# Substitutions in a minibinder against a BON domain-containing protein

Target, a BON domain-containing protein from unclassified Bdellovibrionales (possibly a single domain of it): MKKTYTRLEINQMVRRNLQANCIDLTQVNYSSSLRTIRLYGRLVKNTGKDLVIKEIENIMRVLQAIPGIMDITFDLDNWNISAGSITPKGSKKKDEKKKEENAHKEPNTMPDDLE

Starting binder, 94 residues: MFDLLEILEENLVPFNGGAVELSFKIENYEFQAFLYEFKDKNGKIKYFIEYEVEAKNEKGEIFLAATERFLYDKEVTYKDFIKFFADFVKRILQ

Backbone model:
């Protein structure tokens, strides 16, 4: 009924989209079925610059427009992408080490602070 | 083999941004290749190549799916790309 692209044709469309957005193709992987696309690995630009959210939104929009595709799964090392949310993944250790304290991490650093 | 090289040369499809693609189908095998010239973070020109193959049995089930990727610091000409892709095709069909 609707035109069905082969898995390789879908991969070709994904690759074209990523290349058009200057993505470093050595760091990102993609796999597809007739109805789904999965991106995994790292999504970074060839120049070493970070993507901005608008660029990620554009990538998503073009992939969603591929006929027959019903779902796009992002399993990226450097981005959290879910319905309505696009946020960068930092190092988990860095995210946990915000200046704002967790309640009980610093209280026993200086048991006696008299000279 | 020259016949394969000549067929591939006729099917070279330039793509914008310095990229070029090749496709080749034979029997139940489908092959694709992609060559892309770009500048990396240090301003150095690099050449990225990706090959893909998929083959299906008589039931339509995929029994081969492979991807190979290469990154070159020196120029990859269209002739080089076509020869490399032809070599990949031959290796898979052995």
């Amino acid at each position: 009924m609707k035109k069905t692209y082969t898995r390789l044709e879908i991969n070709q469309m994904v690759r074209r989209n990523l290349q058009a957005n200057c993505i470093d193709l050595t760091q990102v992987n993609y796999s597809s079925s007739l109805r789904t696309i999965r991106l995994y690995g790292r999504l970074v630009k060839n120049t070493g610059k970070d993507l901005v959210i608008k660029e990620i939104e554009n990538i998503m929009r073009v992939l969603q427009a591929i006929p027959g595709i019903m779902d796009i799964t992002f399993d990226l090392d450097n981005w959290n992408i879910s319905a309505g949310s696009i946020t960068p993944k930092g190092s988990k250790k860095k995210d946990e080490k915000k200046k704002e304290e967790n309640a009980h991490k610093e209280p026993n650093t200086m048991p006696d602070d008299l000279e | 083999m020259f016949d394969l090289l000549e067929i591939l040369e006729e099917n070279l499809v330039p793509f914008n941004g310095g990229a070029v693609e090749l496709s080749f189908k034979i029997e139940n095998y489908e092959f694709q290749a992609f060559l892309y010239e770009f500048k990396d973070k240090n301003g150095k020109i690099k050449y990225f190549i990706e090959y893909e193959v998929e083959a299906k049995n008589e039931k339509g089930e995929i029994f081969l799916a492979a991807t190979e990727r290469f990154l070159y610091d020196k120029e990859v000409t269209y002739k080089d790309f076509i020869k490399f892709f032809a070599d990949f095709v031959k290796r898979i069909l052995q």

The site centered on a target helix carrying R7, L8, N11, Q12, R15, R16 and Q19. Beside it lay L25 and T26 in a loop, V28 to Y30 in a strand, and a further loop from N46 to G48. The binder met this surface mainly with side chains from its β-strands.

All structures and effects on binding described here were computed, and none was measured. Each mutant was made from the best design so far, called the parent, and compared with it. Substitutions always refer to the binder.

1. The model suggested that Y36Q/K44E/L64Q enhanced recognition of the target. On strand 3, Y36 had packed against target Q19 and hydrogen-bonded to target N46; the smaller glutamine kept only the packing. Positions 44 and 64 had no steady contact before or after. These contacts did not explain the gain, and no single substitution could be credited. This mutant became the parent.

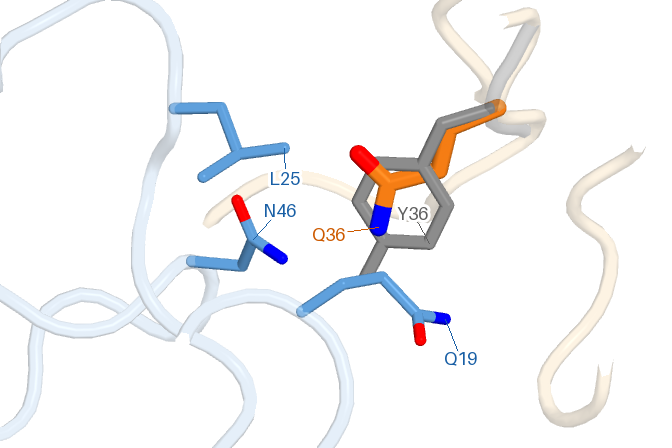
Y36Q near target Q19, L25 and N46, with the old binder laid onto the new pose, the old side chain gray, the new one orange and target residues blue. The close-ups each come from a single predicted structure, whose polar contacts are dashed; the text goes by what most predictions agree on, which may be fewer bonds.

2. For E21Q/F48W/E68S/D73V, the predicted verdict was strongly unfavorable. The model could not place this mutant reliably, so its new contacts were unknown. In the parent, E21 had formed a salt bridge with target R16, and F48 had rested against target L25 and T26, while E68 and D73 had no lasting contact. Losing the charge or crowding that loop with tryptophan could each have been responsible.

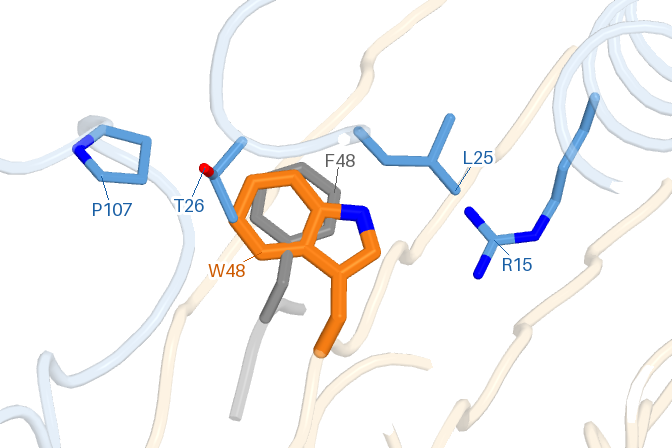
F48W with target R15, L25 and T26.

3. With F15E/D40Y/K41T/F48W, the binder's modelled hold became far looser, and again no reliable pose emerged. F15 had packed against target R16 and Q19, D40 had grazed target N46, and K41 had lain along the target's N46–G48 loop. F48W had now appeared in two heavy losses, which made it suspect, but other substitutions accompanied it both times.

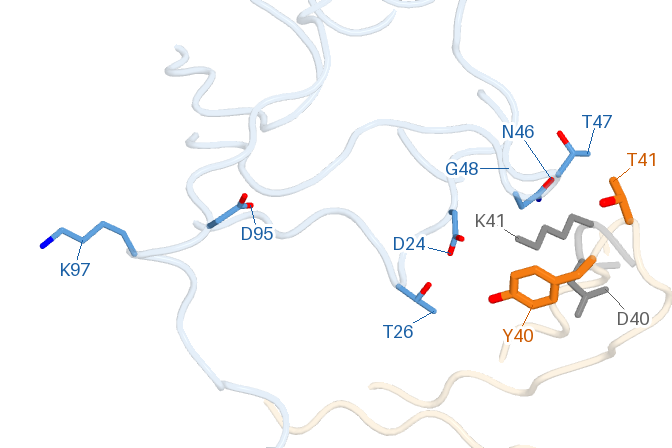
K41T and D40Y near target N46, T47 and G48.

4. Under E54D, the predicted interface became stronger. Aspartate, one methylene shorter than glutamate, kept this strand 4 position's salt bridge with target R7 and its packing against target L8. Elsewhere, binder Y72 and F84 gained contacts with target M110 and P111. The shorter side chain may have held the same ion pair with less conformational freedom to lose, though the contacts alone did not establish this. E54D was carried forward.

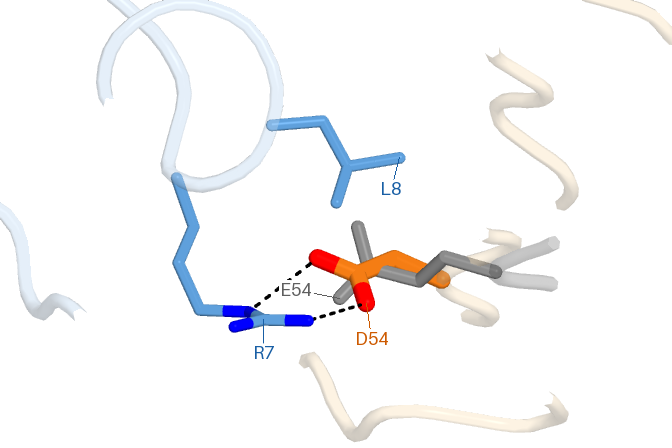
E54D with target R7 and L8.

5. Under F38N, predicted affinity dropped sharply. The phenyl ring on strand 3 had packed against target N46, whereas asparagine hydrogen-bonded to target D24. Binder K41 also lost its backbone hydrogen bond to target N46 and its packing on T47, and binder F34 left target Q19. The ring probably helped seat this edge of the interface, a role that a small polar group could not fill.

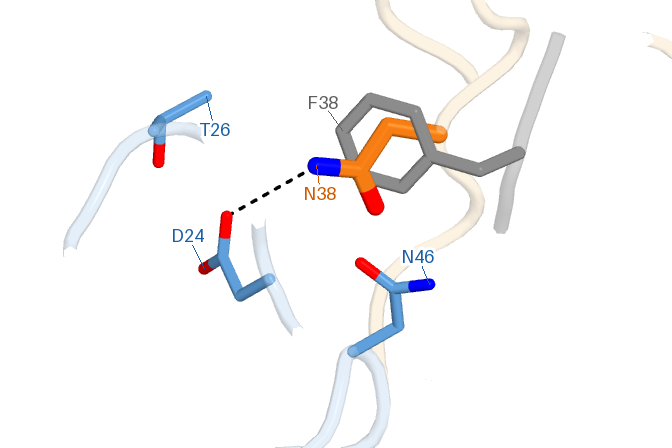
F38N with target D24, T26 and N46.

6. The model suggested that N16Q/E50R/V53I/L71N greatly hindered recognition, and it found no dependable pose. In the parent, N16 had made a backbone hydrogen bond with target Q19, V53 had brushed target L8, and L71 had packed against target T26. E50 had formed a salt bridge with target R15 and a hydrogen bond with target Y30. Its charge reversal was the most obvious chemical conflict, although this mutant could not isolate it.

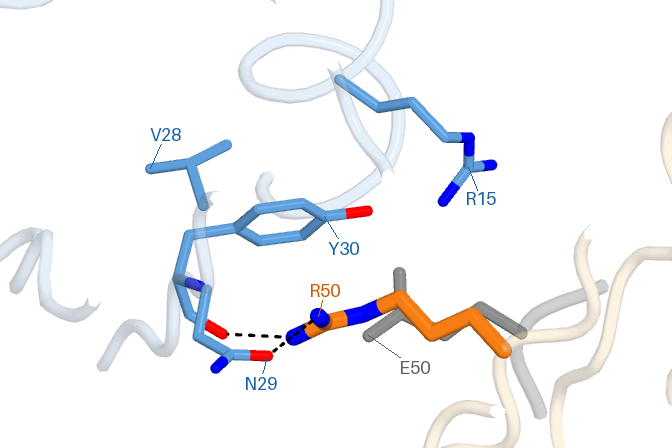
E50R with target R15, V28, N29 and Y30.

7. For E50R alone, the computed verdict was strongly unfavorable. The strand 4 arginine packed against target Y30 and hydrogen-bonded to its backbone, but the salt bridge to target R15 was gone. The pose shifted: binder E21 now paired with R15, binder E52 lost it, and binder R69 let go of the target V28 backbone. Putting a positive charge beside R15 probably displaced the surrounding network, and could have sufficed to explain mutant 6.

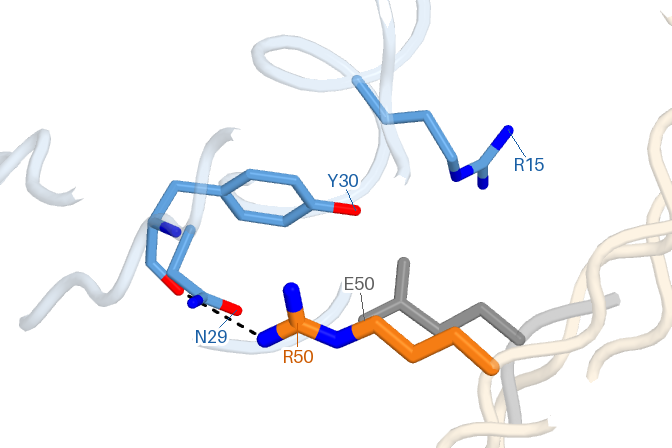
E50R with target R15, N29 and Y30.

8. With F2K/F15I/N42Y/D73S, the binder's predicted hold became tighter. Only position 15, on strand 1, touched the target steadily, and isoleucine packed against target R16 as phenylalanine had. An aromatic ring thus seemed unnecessary there. Binder K41 gained packing on target G48, and binder E50 on target Y30. The benefit could not be assigned to one substitution, and all four entered the new parent.

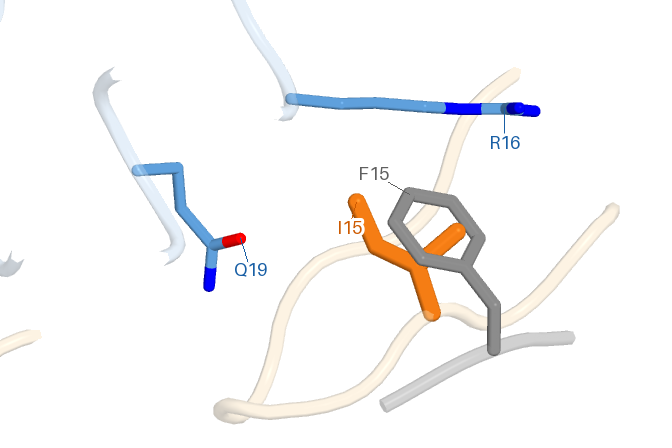
F15I with target R16 and Q19.

9. Under E50Y/E52F/F70M/K74R, the modelled interface became much weaker. The new aromatic rings on strand 4 both packed against target Y30, and F52 also touched target L8, but the salt bridges to target R15 and the hydrogen bonds to target Y30 and N11 disappeared. The pose moved, taking binder I15 and E21 off their packing with target R16. Neither M70 nor R74 made steady contact. Nonpolar packing was apparently a poor exchange for carboxylates around R15.

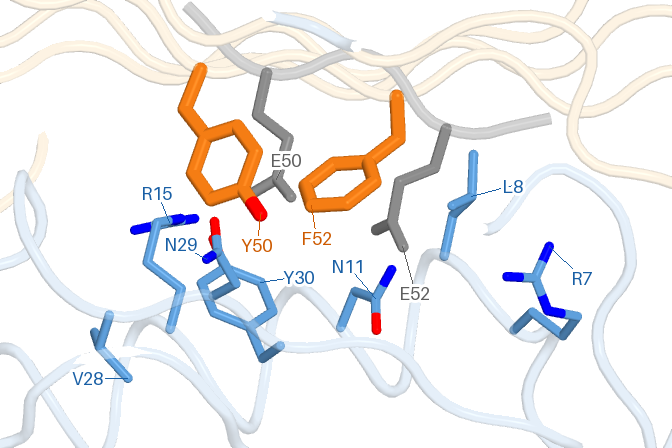
E52F and E50Y with target L8, N11, R15 and Y30.

10. Under Q32W/D40Y/E52Q, predicted affinity fell steeply, with no trustworthy pose to inspect. On strand 3, Q32 had hydrogen-bonded to target R15 and to the backbone of target L8, an arrangement that bulky tryptophan was unlikely to reproduce. E52Q removed a charge paired with target R15, while D40 had only skimmed target N46. Disruption around R15 was a plausible cause, but the substitutions could not be separated.

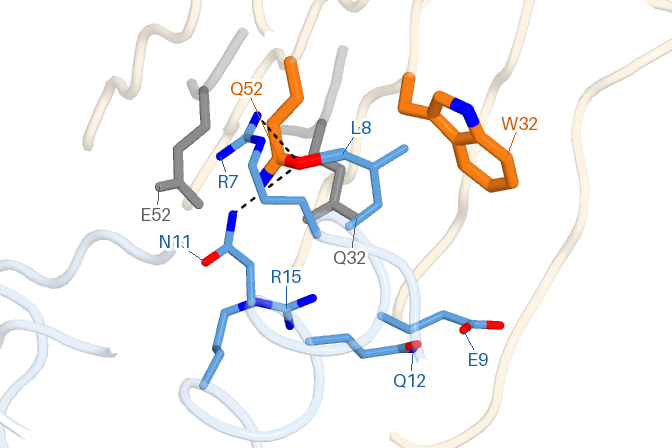
E52Q and Q32W with target L8, N11, Q12 and R15.

11. The model suggested that K41E left recognition about unchanged. Glutamate kept this loop residue's backbone-to-backbone hydrogen bond with target N46 and its packing against T47 and G48. A bond between backbones does not require a particular side-chain charge, which probably explained why this reversal was tolerated. The parent kept K41.

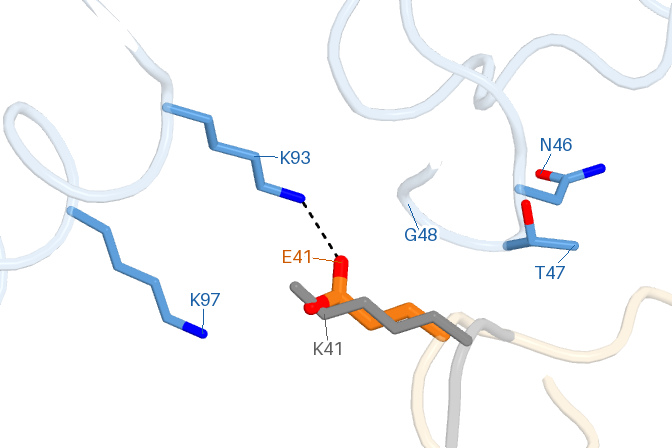
K41E with target N46, T47 and G48.

12. For F84W, the predicted verdict was neutral. F84, on helix 2, had no steady target contact in this parent, while the larger tryptophan reached L114 near the target's C-terminus. Binder E52 also gained a salt bridge with target R7. Added contacts thus brought no clear computed benefit, and the substitution was not kept.

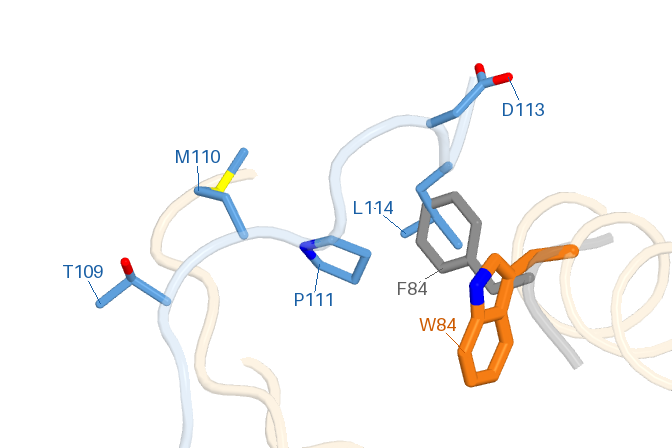
F84W with target M110, P111 and L114.

13. With E21R, the binder's modelled hold became much looser. On strand 2, glutamate had packed against target Q12 and R16, hydrogen-bonding to the former and forming a salt bridge with the latter. Arginine retained only the packing on Q12, and binder K41 lost touch with target G48. Attraction to R16 had probably turned into repulsion. A need for negative charge here also fitted mutant 2, which carried neutral glutamine.

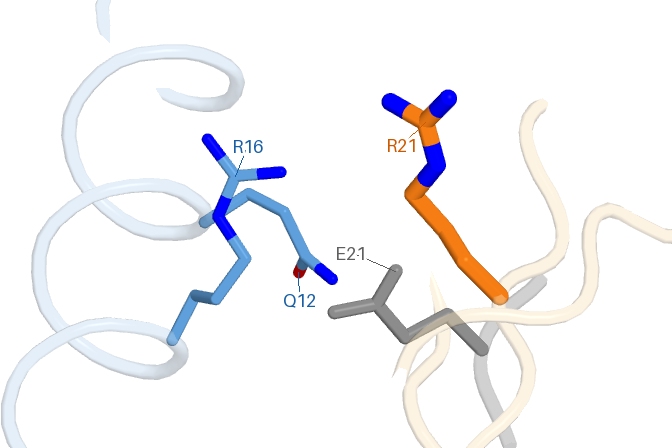
E21R with target Q12 and R16.

14. Under K41T/V53F/L71I/E75I, the predicted interface became weaker. T41 lost its steady contacts with the target's N46–G48 loop, and binder F38 and E52 lost packing on target N46 and N11, respectively. F53 only brushed target R7 and L8, I71 still packed against target T26, and position 75 stayed out of contact. Short, β-branched threonine may have suited the loop less well than lysine or glutamate, but it was never tested alone.

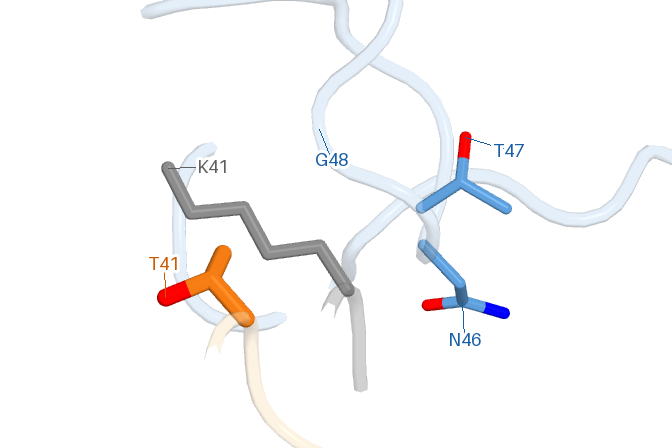
K41T with target N46, T47 and G48.

15. Under I15N/E30Q/Q64N, predicted affinity went down. N15 traded packing on target R16 for a hydrogen bond to target Q19. Q30 kept its contacts with target T6 and L8 while removing a negative charge near target E9, and N64 packed against target R7, which glutamine had only grazed. Those last two changes looked harmless, so the lost nonpolar contact at position 15 was the likeliest cause, though unproven.

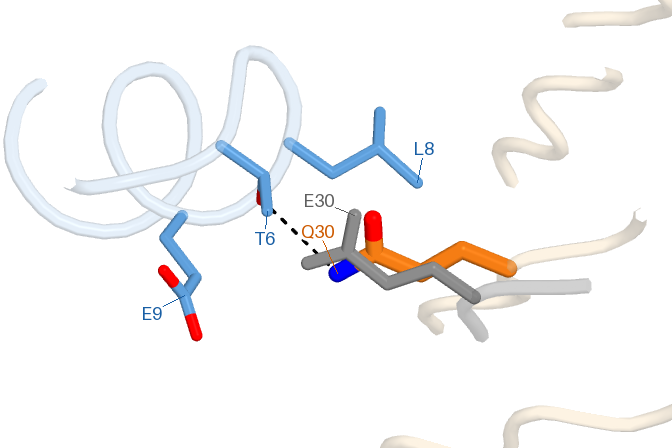
E30Q with target T6, L8 and E9.

16. The model suggested that R69E severely hindered recognition. From strand 5, arginine had hydrogen-bonded to target N29 and to the backbone of target L25 and V28. Glutamate only just reached N29, the pose shifted, and binder E50 and E52 lost packing on target Y30 and N11, respectively. Arginine can donate hydrogen bonds to backbone carbonyls, whereas the shorter glutamate cannot, which probably explained the loss.

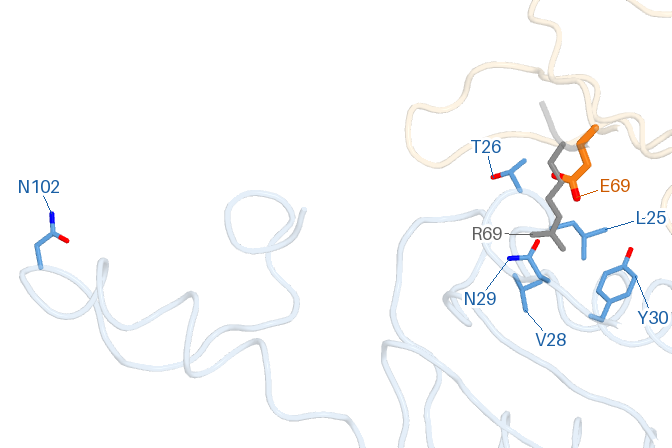
R69E with target L25, V28 and N29.

The best design overall was mutant 8, carrying F2K/F15I/Y36Q/N42Y/K44E/E54D/L64Q/D73S. It was predicted to bind far better than the starting design, and its interface was modelled with confidence.

Final binder: MKDLLEILEENLVPINGGAVELSFKIENYEFQAFLQEFKDKYGEIKYFIEYEVDAKNEKGEIFQAATERFLYSKEVTYKDFIKFFADFVKRILQ

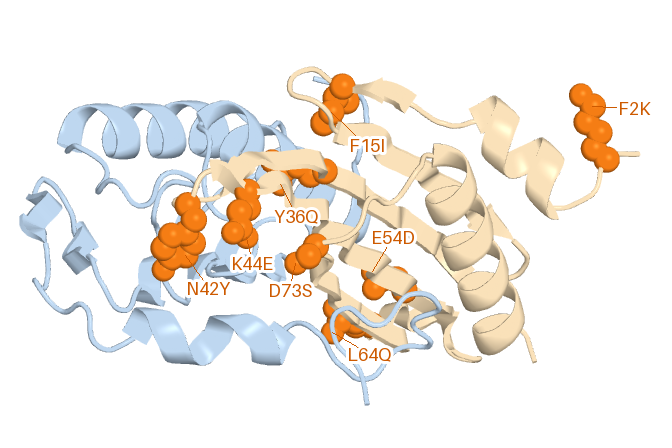
The whole final complex, with the target pale blue, the binder pale orange and side chains that differ from the start as orange spheres.

The predictions favored a binder that met the target helix's arginines with carboxylates: E21 for target R16, E50 and E52 for target R15, and D54, in preference to glutamate, for target R7. They also favored the hydrogen-bond donor R69 against the target's L25 and V28 backbone, and the ring of F38 against target N46. Single substitutions supported these choices at positions 21, 38, 50, 54 and 69.

Less directly, the predictions favored a nonpolar residue at binder position 15, glutamine at 32 between target L8 and R15, and phenylalanine at 48 against target L25 and T26. Binder F34 and L71 added packing in that same region, although F34 was never varied. Position 41 accepted either charge while its backbone bond to target N46 survived.

The changes to avoid, by these predictions, were positive charge facing target R15 or R16, an acid at binder position 69, a small polar residue at 38 and, more tentatively, aromatic rings in place of the carboxylates around target R15.